# Substitutions in a minibinder against a BolA family regulator

A histidine sits in a loop just ahead of an exposed strand on the target, a BolA family transcriptional regulator. Beside them runs an arginine-rich helix, and a 70-residue minibinder lies across this site.

Target sequence: MPHDPLPPTGPVAARLQQKLLAAFAPAEVIVQDDSAKHAGHAGAPAGGESHFSVVVISPQFEGLSRVDRQRRINTVLADELAGPVHALALMARTPAEVGG

Starting binder: MKKYYPVFFAEPPSEESAKKVAEIIKESYPDIEVPGVGPDIDIVFVVRDKEVVEKIKEEFGDDIYAEEIN

The predicted pose of the binder on its target:
Amino acid sequence: MPHDPLPPTGPVAARLQQKLLAAFAPAEVIVQDDSAKHAGHAGAPAGGESHFSVVVISPQFEGLSRVDRQRRINTVLADELAGPVHALALMARTPAEVGG
Amino acid sequence: MKKYYPVFFAEPPSEESAKKVAEIIKESYPDIEVPGVGPDIDIVFVVRDKEVVEKIKEEFGDDIYAEEIN
Repeated sequence: MPHDPLPPTGPVAARLQQKLLAAFAPAEVIVQDDSAKHAGHAGAPAGGESHFSVVVISPQFEGLSRVDRQRRINTVLADELAGPVHALALMARTPAEVGG
Repeated sequence: MKKYYPVFFAEPPSEESAKKVAEIIKESYPDIEVPGVGPDIDIVFVVRDKEVVEKIKEEFGDDIYAEEIN
């Protein structure tokens, strides 16, 4: 893994990454905006930043089922799911599960 | 504050299952698209109408969770 992963491309993506890093520390988080729109403009959430792919790697997922991991993510991202985010693909894993 | 429903799968969905759920949602939210699919990829869709949640639950039964948030 490079030490400097690609930065989030917009304000919603940055918020998702910030909240996931804080909630699941110590964590590695990757957030990818899958929307057809390119948000160089932070003021248009209805038109962009609505579909994401997210990877969260954290020891905090140890002992949790995949459904419970999704529930934790849903809770952490509740504001963004209530607002701009319409769909999210999730890989929530422990470091051991990704081969470490 | 409006209610909404994160809708997610009990098991990682197939592309076919994810598309069927998205097709139901598109009746009310035409810009919805399926994000990535795969054997280890979970998906959540946000649904805001309970009627749409109920349609999804009719098709998928216990394969779907929908947990209301206020």

All structures and binding outcomes here are computed from a model of the interface, and none is measured. Each variant alters the baseline, the best binder so far.

## Val44Leu

Binder Val44 pairs its backbone with target Leu88 and rests against Leu88 and Gln70. Should we expect leucine to leave binding intact, or change it?

Result: Leave it intact, by prediction. Leucine keeps these contacts, so the extra carbon seems tolerated. The baseline stays.

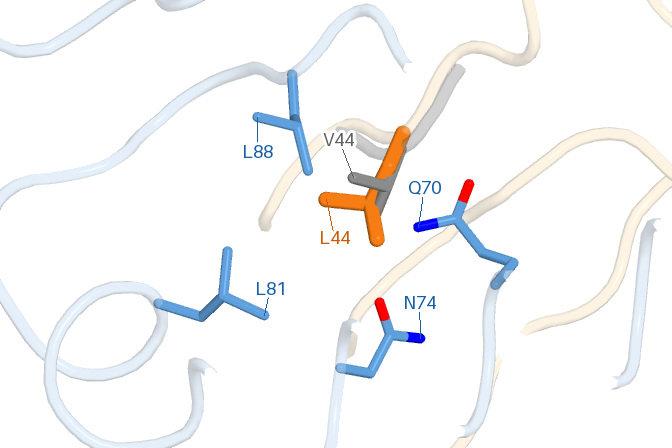
Val44Leu near target Gln70 and Leu88, with the old side chain gray, the new one orange and target residues blue. In every panel, a dashed line is a polar contact in that particular model; the discussion ignores those that don't recur across predictions.

## Tyr65Asp

Binder Tyr65 lies against target Val67 and Arg71. What is the expected binding outcome of aspartate here?

Result: Probably diminished binding. Aspartate only grazes Arg71, and a short, charged group likely covers the nonpolar Val67 poorly. Tyrosine stays.

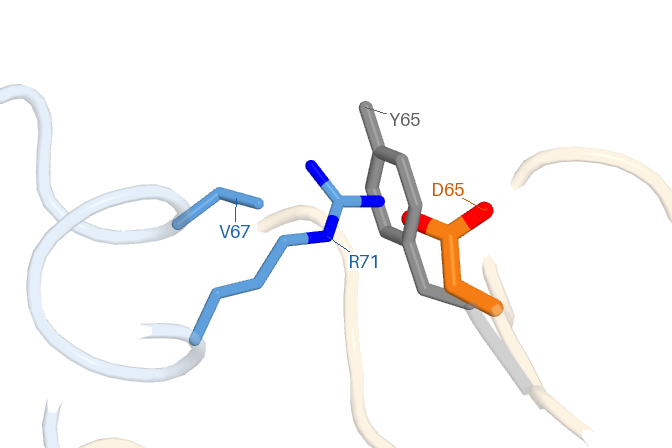
Tyr65Asp near target Val67 and Arg71.

## Phe8Leu and Phe9Val

Binder Phe8 leans on target Gln70 and Arg71, while Phe9 skims Arg66 and Val67. Would these substitutions be worth keeping?

Result: No, predicted binding declines sharply. Leu8 meets only Val67, Val9 hardly reaches Arg66, and binder Ala10 and Pro12 lose Arg66. Smaller side chains may fit the helix less well, though neither can be blamed alone.

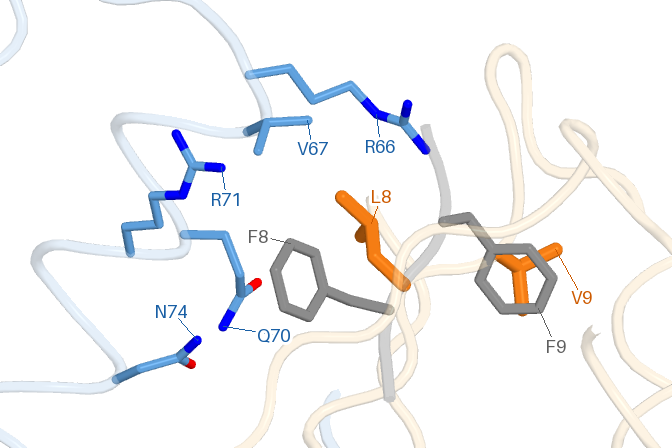
Phe8Leu and Phe9Val near target Arg66, Val67, Gln70 and Arg71.

## Asp42Asn

Binder Asp42 forms a salt bridge with target Arg66 and a backbone hydrogen bond with Leu90. Say we engineer in asparagine: gain, loss, or no real change?

Result: A predicted gain, and this becomes the baseline. The backbone bond survives, and binder Asp40 now bridges to Arg66. Removing one of two nearby negative charges may ease repulsion.

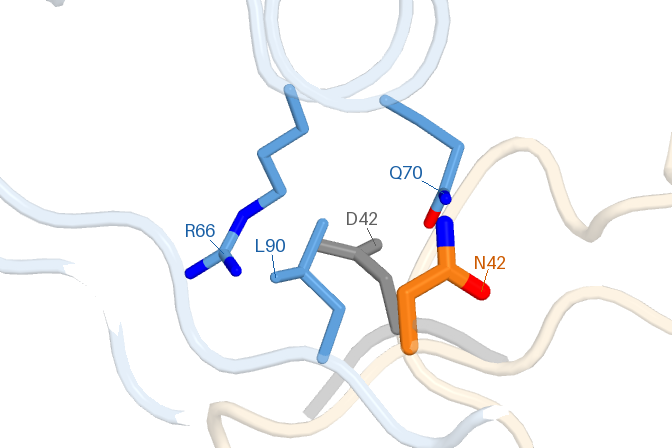
Asp42Asn near target Arg66, Gln70 and Leu90.

## Ile32Val

Binder Ile32, in a loop, touches target His86. After shortening it to valine, how well does the binder bind?

Result: Probably about as well as before. Valine merely brushes His51, His86 and Ala87, suggesting that close packing here adds little. Isoleucine stays.

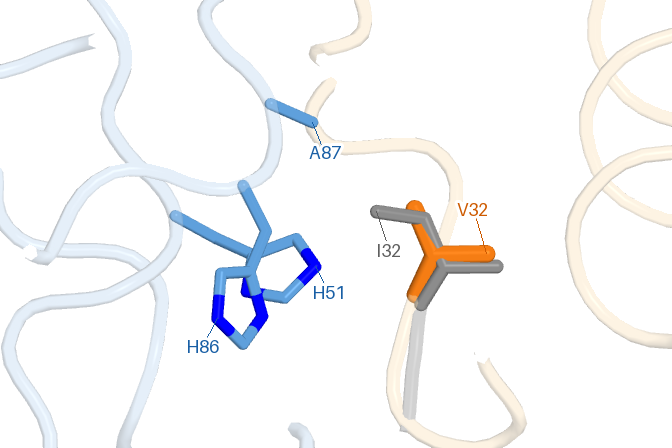
Ile32Val near target His51, His86 and Ala87.

## Tyr29Asn and Glu67Asp

Binder Tyr29 has no lasting target contact, while binder Glu67 lies along target Arg71 in a salt bridge. Do these substitutions make the binder less effective?

Result: No, it is predicted to be more effective, and both join the baseline. Asn29 hydrogen-bonds to target His86, Asp67 keeps the bridge, and binder Phe8 regains a contact with Arg71 lost in the Asp42Asn variant. Either substitution could be responsible.

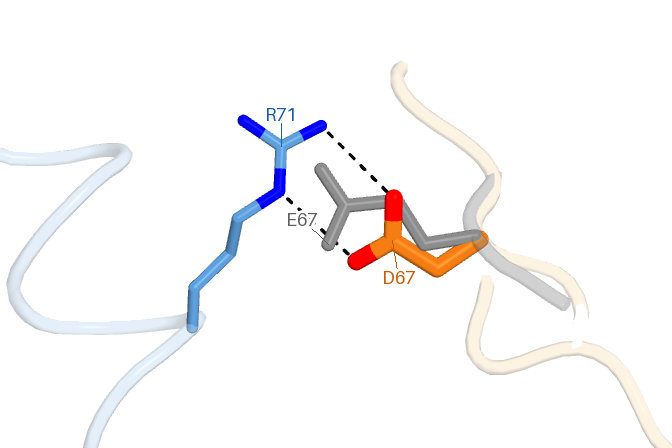
Glu67Asp beside target Arg71.

## Tyr4Lys and Gly36Pro

Binder Tyr4 hydrogen-bonds to the backbone of target Ala78 and covers Leu81 and Ala82. Gly36 skims target Asp34, Ser53 and Ala89. Should we expect this pair to change binding?

Result: No, predicted binding holds. Lys4 bonds to Ala82, Pro36 stays peripheral, and binder Ile69 moves onto Ala78, Leu81 and Ala82, perhaps standing in for the ring. Neither is kept.

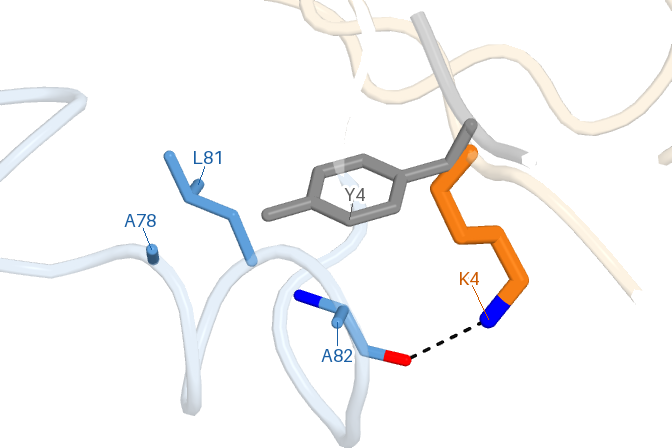
Tyr4Lys near target Ala78, Leu81 and Ala82.

## Val34Pro

Binder Val34 sits in a loop with no persistent target contact. What is the expected outcome of proline here?

Result: Probably unchanged binding. Proline also stays clear of the target, and binder Pro35 slips off target Leu88 at no evident cost. Valine stays.

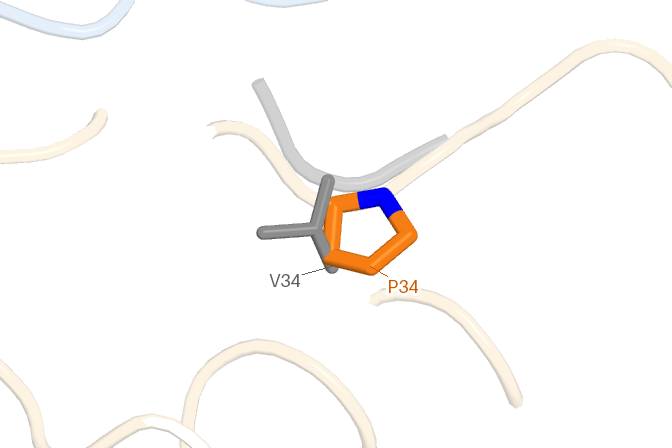
Val34Pro, with no target residue close enough to draw.

## Glu33Lys and Tyr65Ile

Binder Glu33 hydrogen-bonds through its backbone to target His51, and Tyr65 now touches only target Val67. Would this pair be worth adopting?

Result: Not especially; predicted binding barely changes. Lys33 keeps the bond and leans on His51. Ile65 still covers Val67, suggesting that nonpolar bulk is what aspartate lacked there.

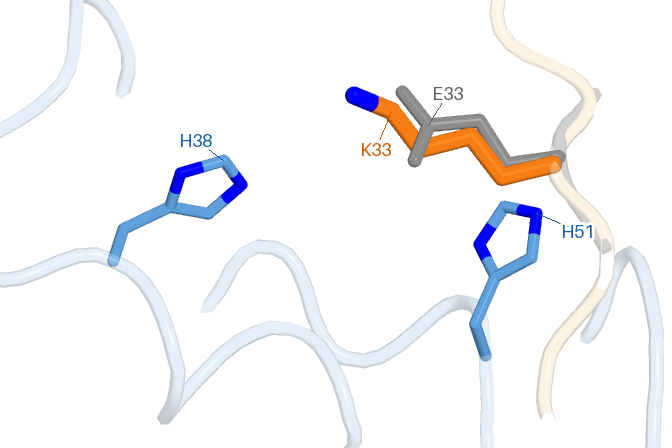
Glu33Lys near target His38 and His51.

## Asp31Asn

Binder Asp31 only brushes target His51 and His86. Say we neutralize it to asparagine: gain, loss, or no real change?

Result: No real change is predicted. Asparagine faintly touches both histidines and target Pro45, so the charge seems dispensable. The baseline stays.

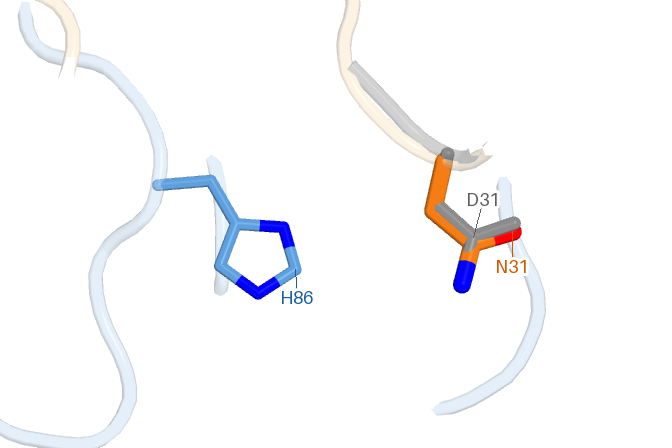
Asp31Asn near target His86.

## Pro35Trp and Asp40Gln

Binder Pro35 rests on target Ala87, Leu88 and Ala89. Asp40 contacts target Met91 and forms a salt bridge with Arg93. After both substitutions, how well does the binder bind?

Result: Probably far less well, so both are dropped. Trp35 adds target contacts, including hydrogen bonds to Asp34 and Ser53, but Gln40 loses Arg93 and binder Ile41 leaves Met91. The cause could be the lost bridge, a loop disturbed by tryptophan, or both.

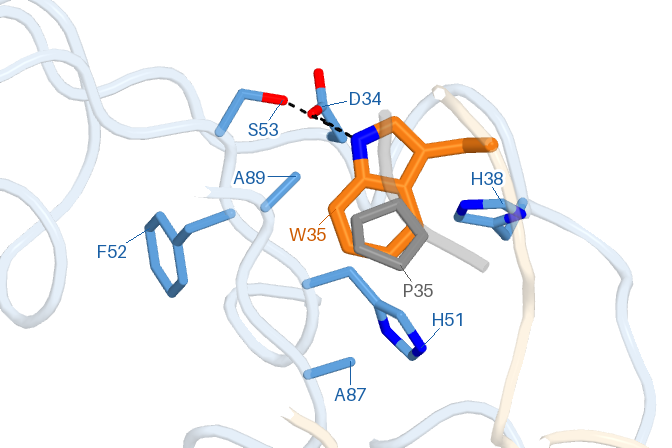
Pro35Trp near target Asp34, His51, Ser53, Ala87 and Ala89.

## Asp31Gly

Binder Asp31 lies at the fringe of target His51 and His86. Does removing its side chain make the binder less effective?

Result: No, it is predicted to be equally effective. Glycine just grazes His51, and as with asparagine, little seems to depend on this side chain. Aspartate stays.

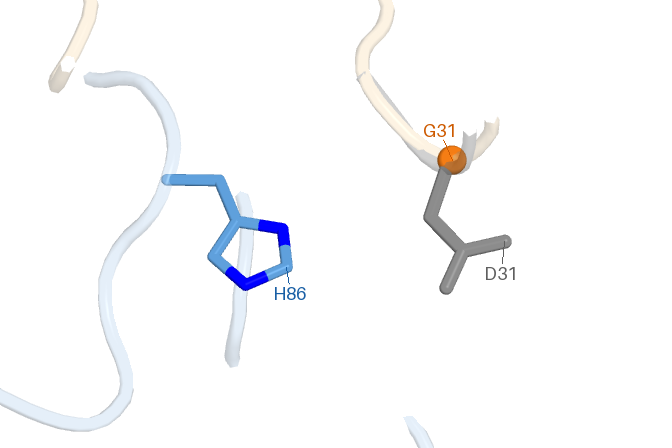
Asp31Gly near target His86.

## Glu33Lys

Binder Glu33 holds target His51 by a backbone hydrogen bond. Should we expect the charge reversal alone to leave binding intact?

Result: Yes, by prediction. Lysine again keeps the bond and lies against His51, as fits a main-chain contact indifferent to charge. The baseline stays.

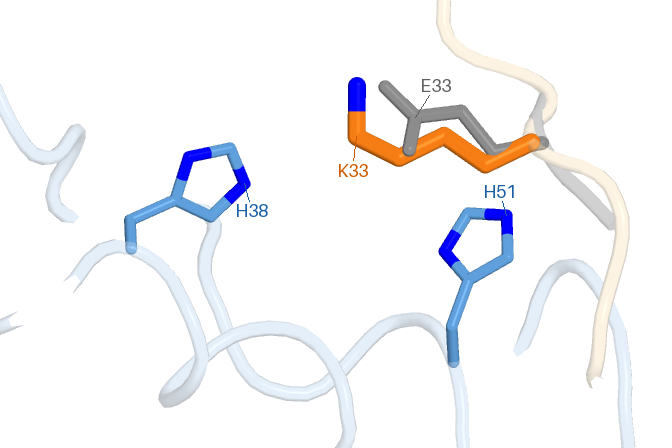
Glu33Lys near target His38 and His51.

## Phe8Leu and Glu11Val

Binder Phe8 now spans target Val67, Gln70 and Arg71, while Glu11 skims Arg66. What is the expected outcome of this pair?

Result: Probably diminished binding, so neither is kept. Leu8 reaches only Gln70 and Val11 stays marginal, while new hydrogen bonds to Arg66 fail to compensate. Both Phe8Leu variants fare poorly, which points to the ring, although neither isolates it.

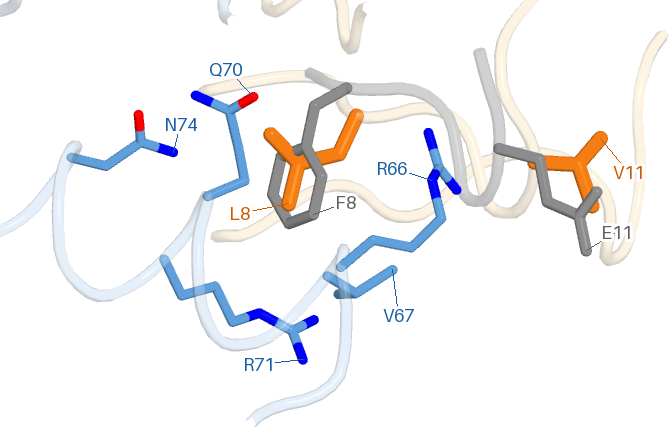
Phe8Leu and Glu11Val near target Arg66, Val67, Gln70 and Arg71.

## Ile64Val

Binder Ile64, in the third strand, makes no regular contact with the target. Would valine be worth keeping?

Result: Not especially; predicted binding barely changes. Valine also stays off the target and, being similarly branched, probably suits the strand as well.

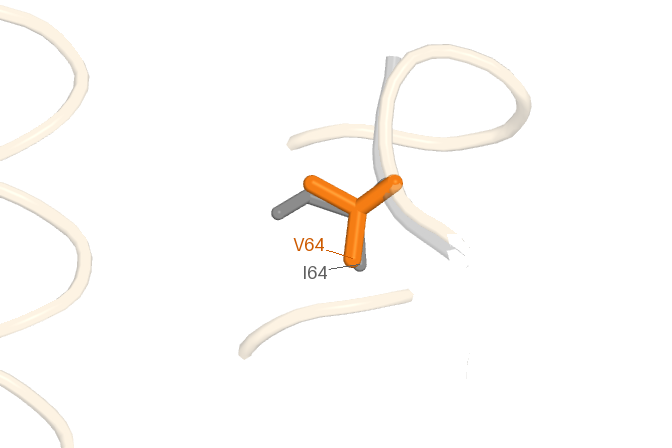
Ile64Val, with no target residue close enough to draw.

## Val44Leu and Tyr65Ile

Binder Val44 contacts target Gln70 and Leu88, and Tyr65 contacts target Val67. Say we engineer in both substitutions: gain, loss, or no real change?

Result: No real change is predicted, and the baseline stays. Leu44 loses its packing against Leu88 but keeps Gln70 and the backbone pairing, while Ile65 holds Val67. Both positions appear to accept other nonpolar side chains.

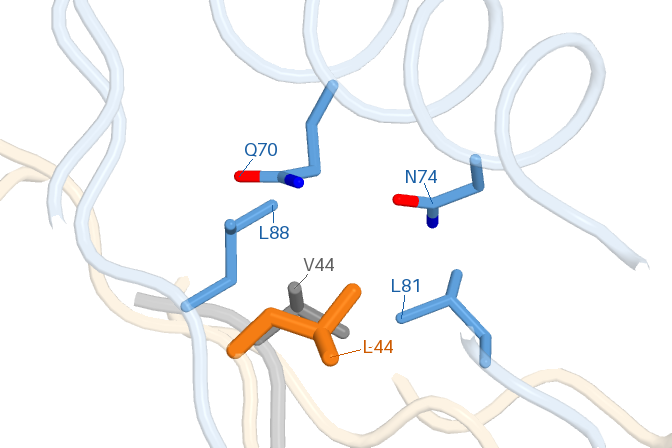
Val44Leu near target Gln70, Asn74, Leu81 and Leu88.

## What this target wants

The best design carries Tyr29Asn, Asp42Asn and Glu67Asp. It is predicted to bind far better than the starting binder, with a confidently modelled interface.

Final binder: MKKYYPVFFAEPPSEESAKKVAEIIKESNPDIEVPGVGPDINIVFVVRDKEVVEKIKEEFGDDIYADEIN

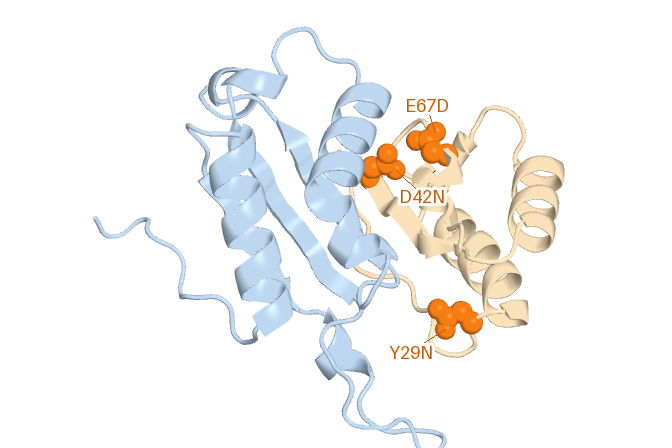
The final complex, with the target pale blue, the binder pale orange and side chains that differ from the start as orange spheres.

The predictions favor a binder strand whose positions 42, 44 and 46 pair with the backbone of target Leu90, Leu88 and His86. Neutral asparagine is preferred to aspartate at 42, and valine or leucine suits 44.

Against the target helix, they favor nonpolar bulk at binder position 65 and probably an aromatic ring at 8. Asp67 facing target Arg71 and Asn29 bonding to target His86 are favored as a pair. Binder positions 31 to 34 and 64 tolerate the substitutions tried.

The predictions argue against aspartate at 65, against shrinking Phe8 along with changes at 9 or 11, and against replacing Pro35 and Asp40 together, even when the replacements touch more of the target.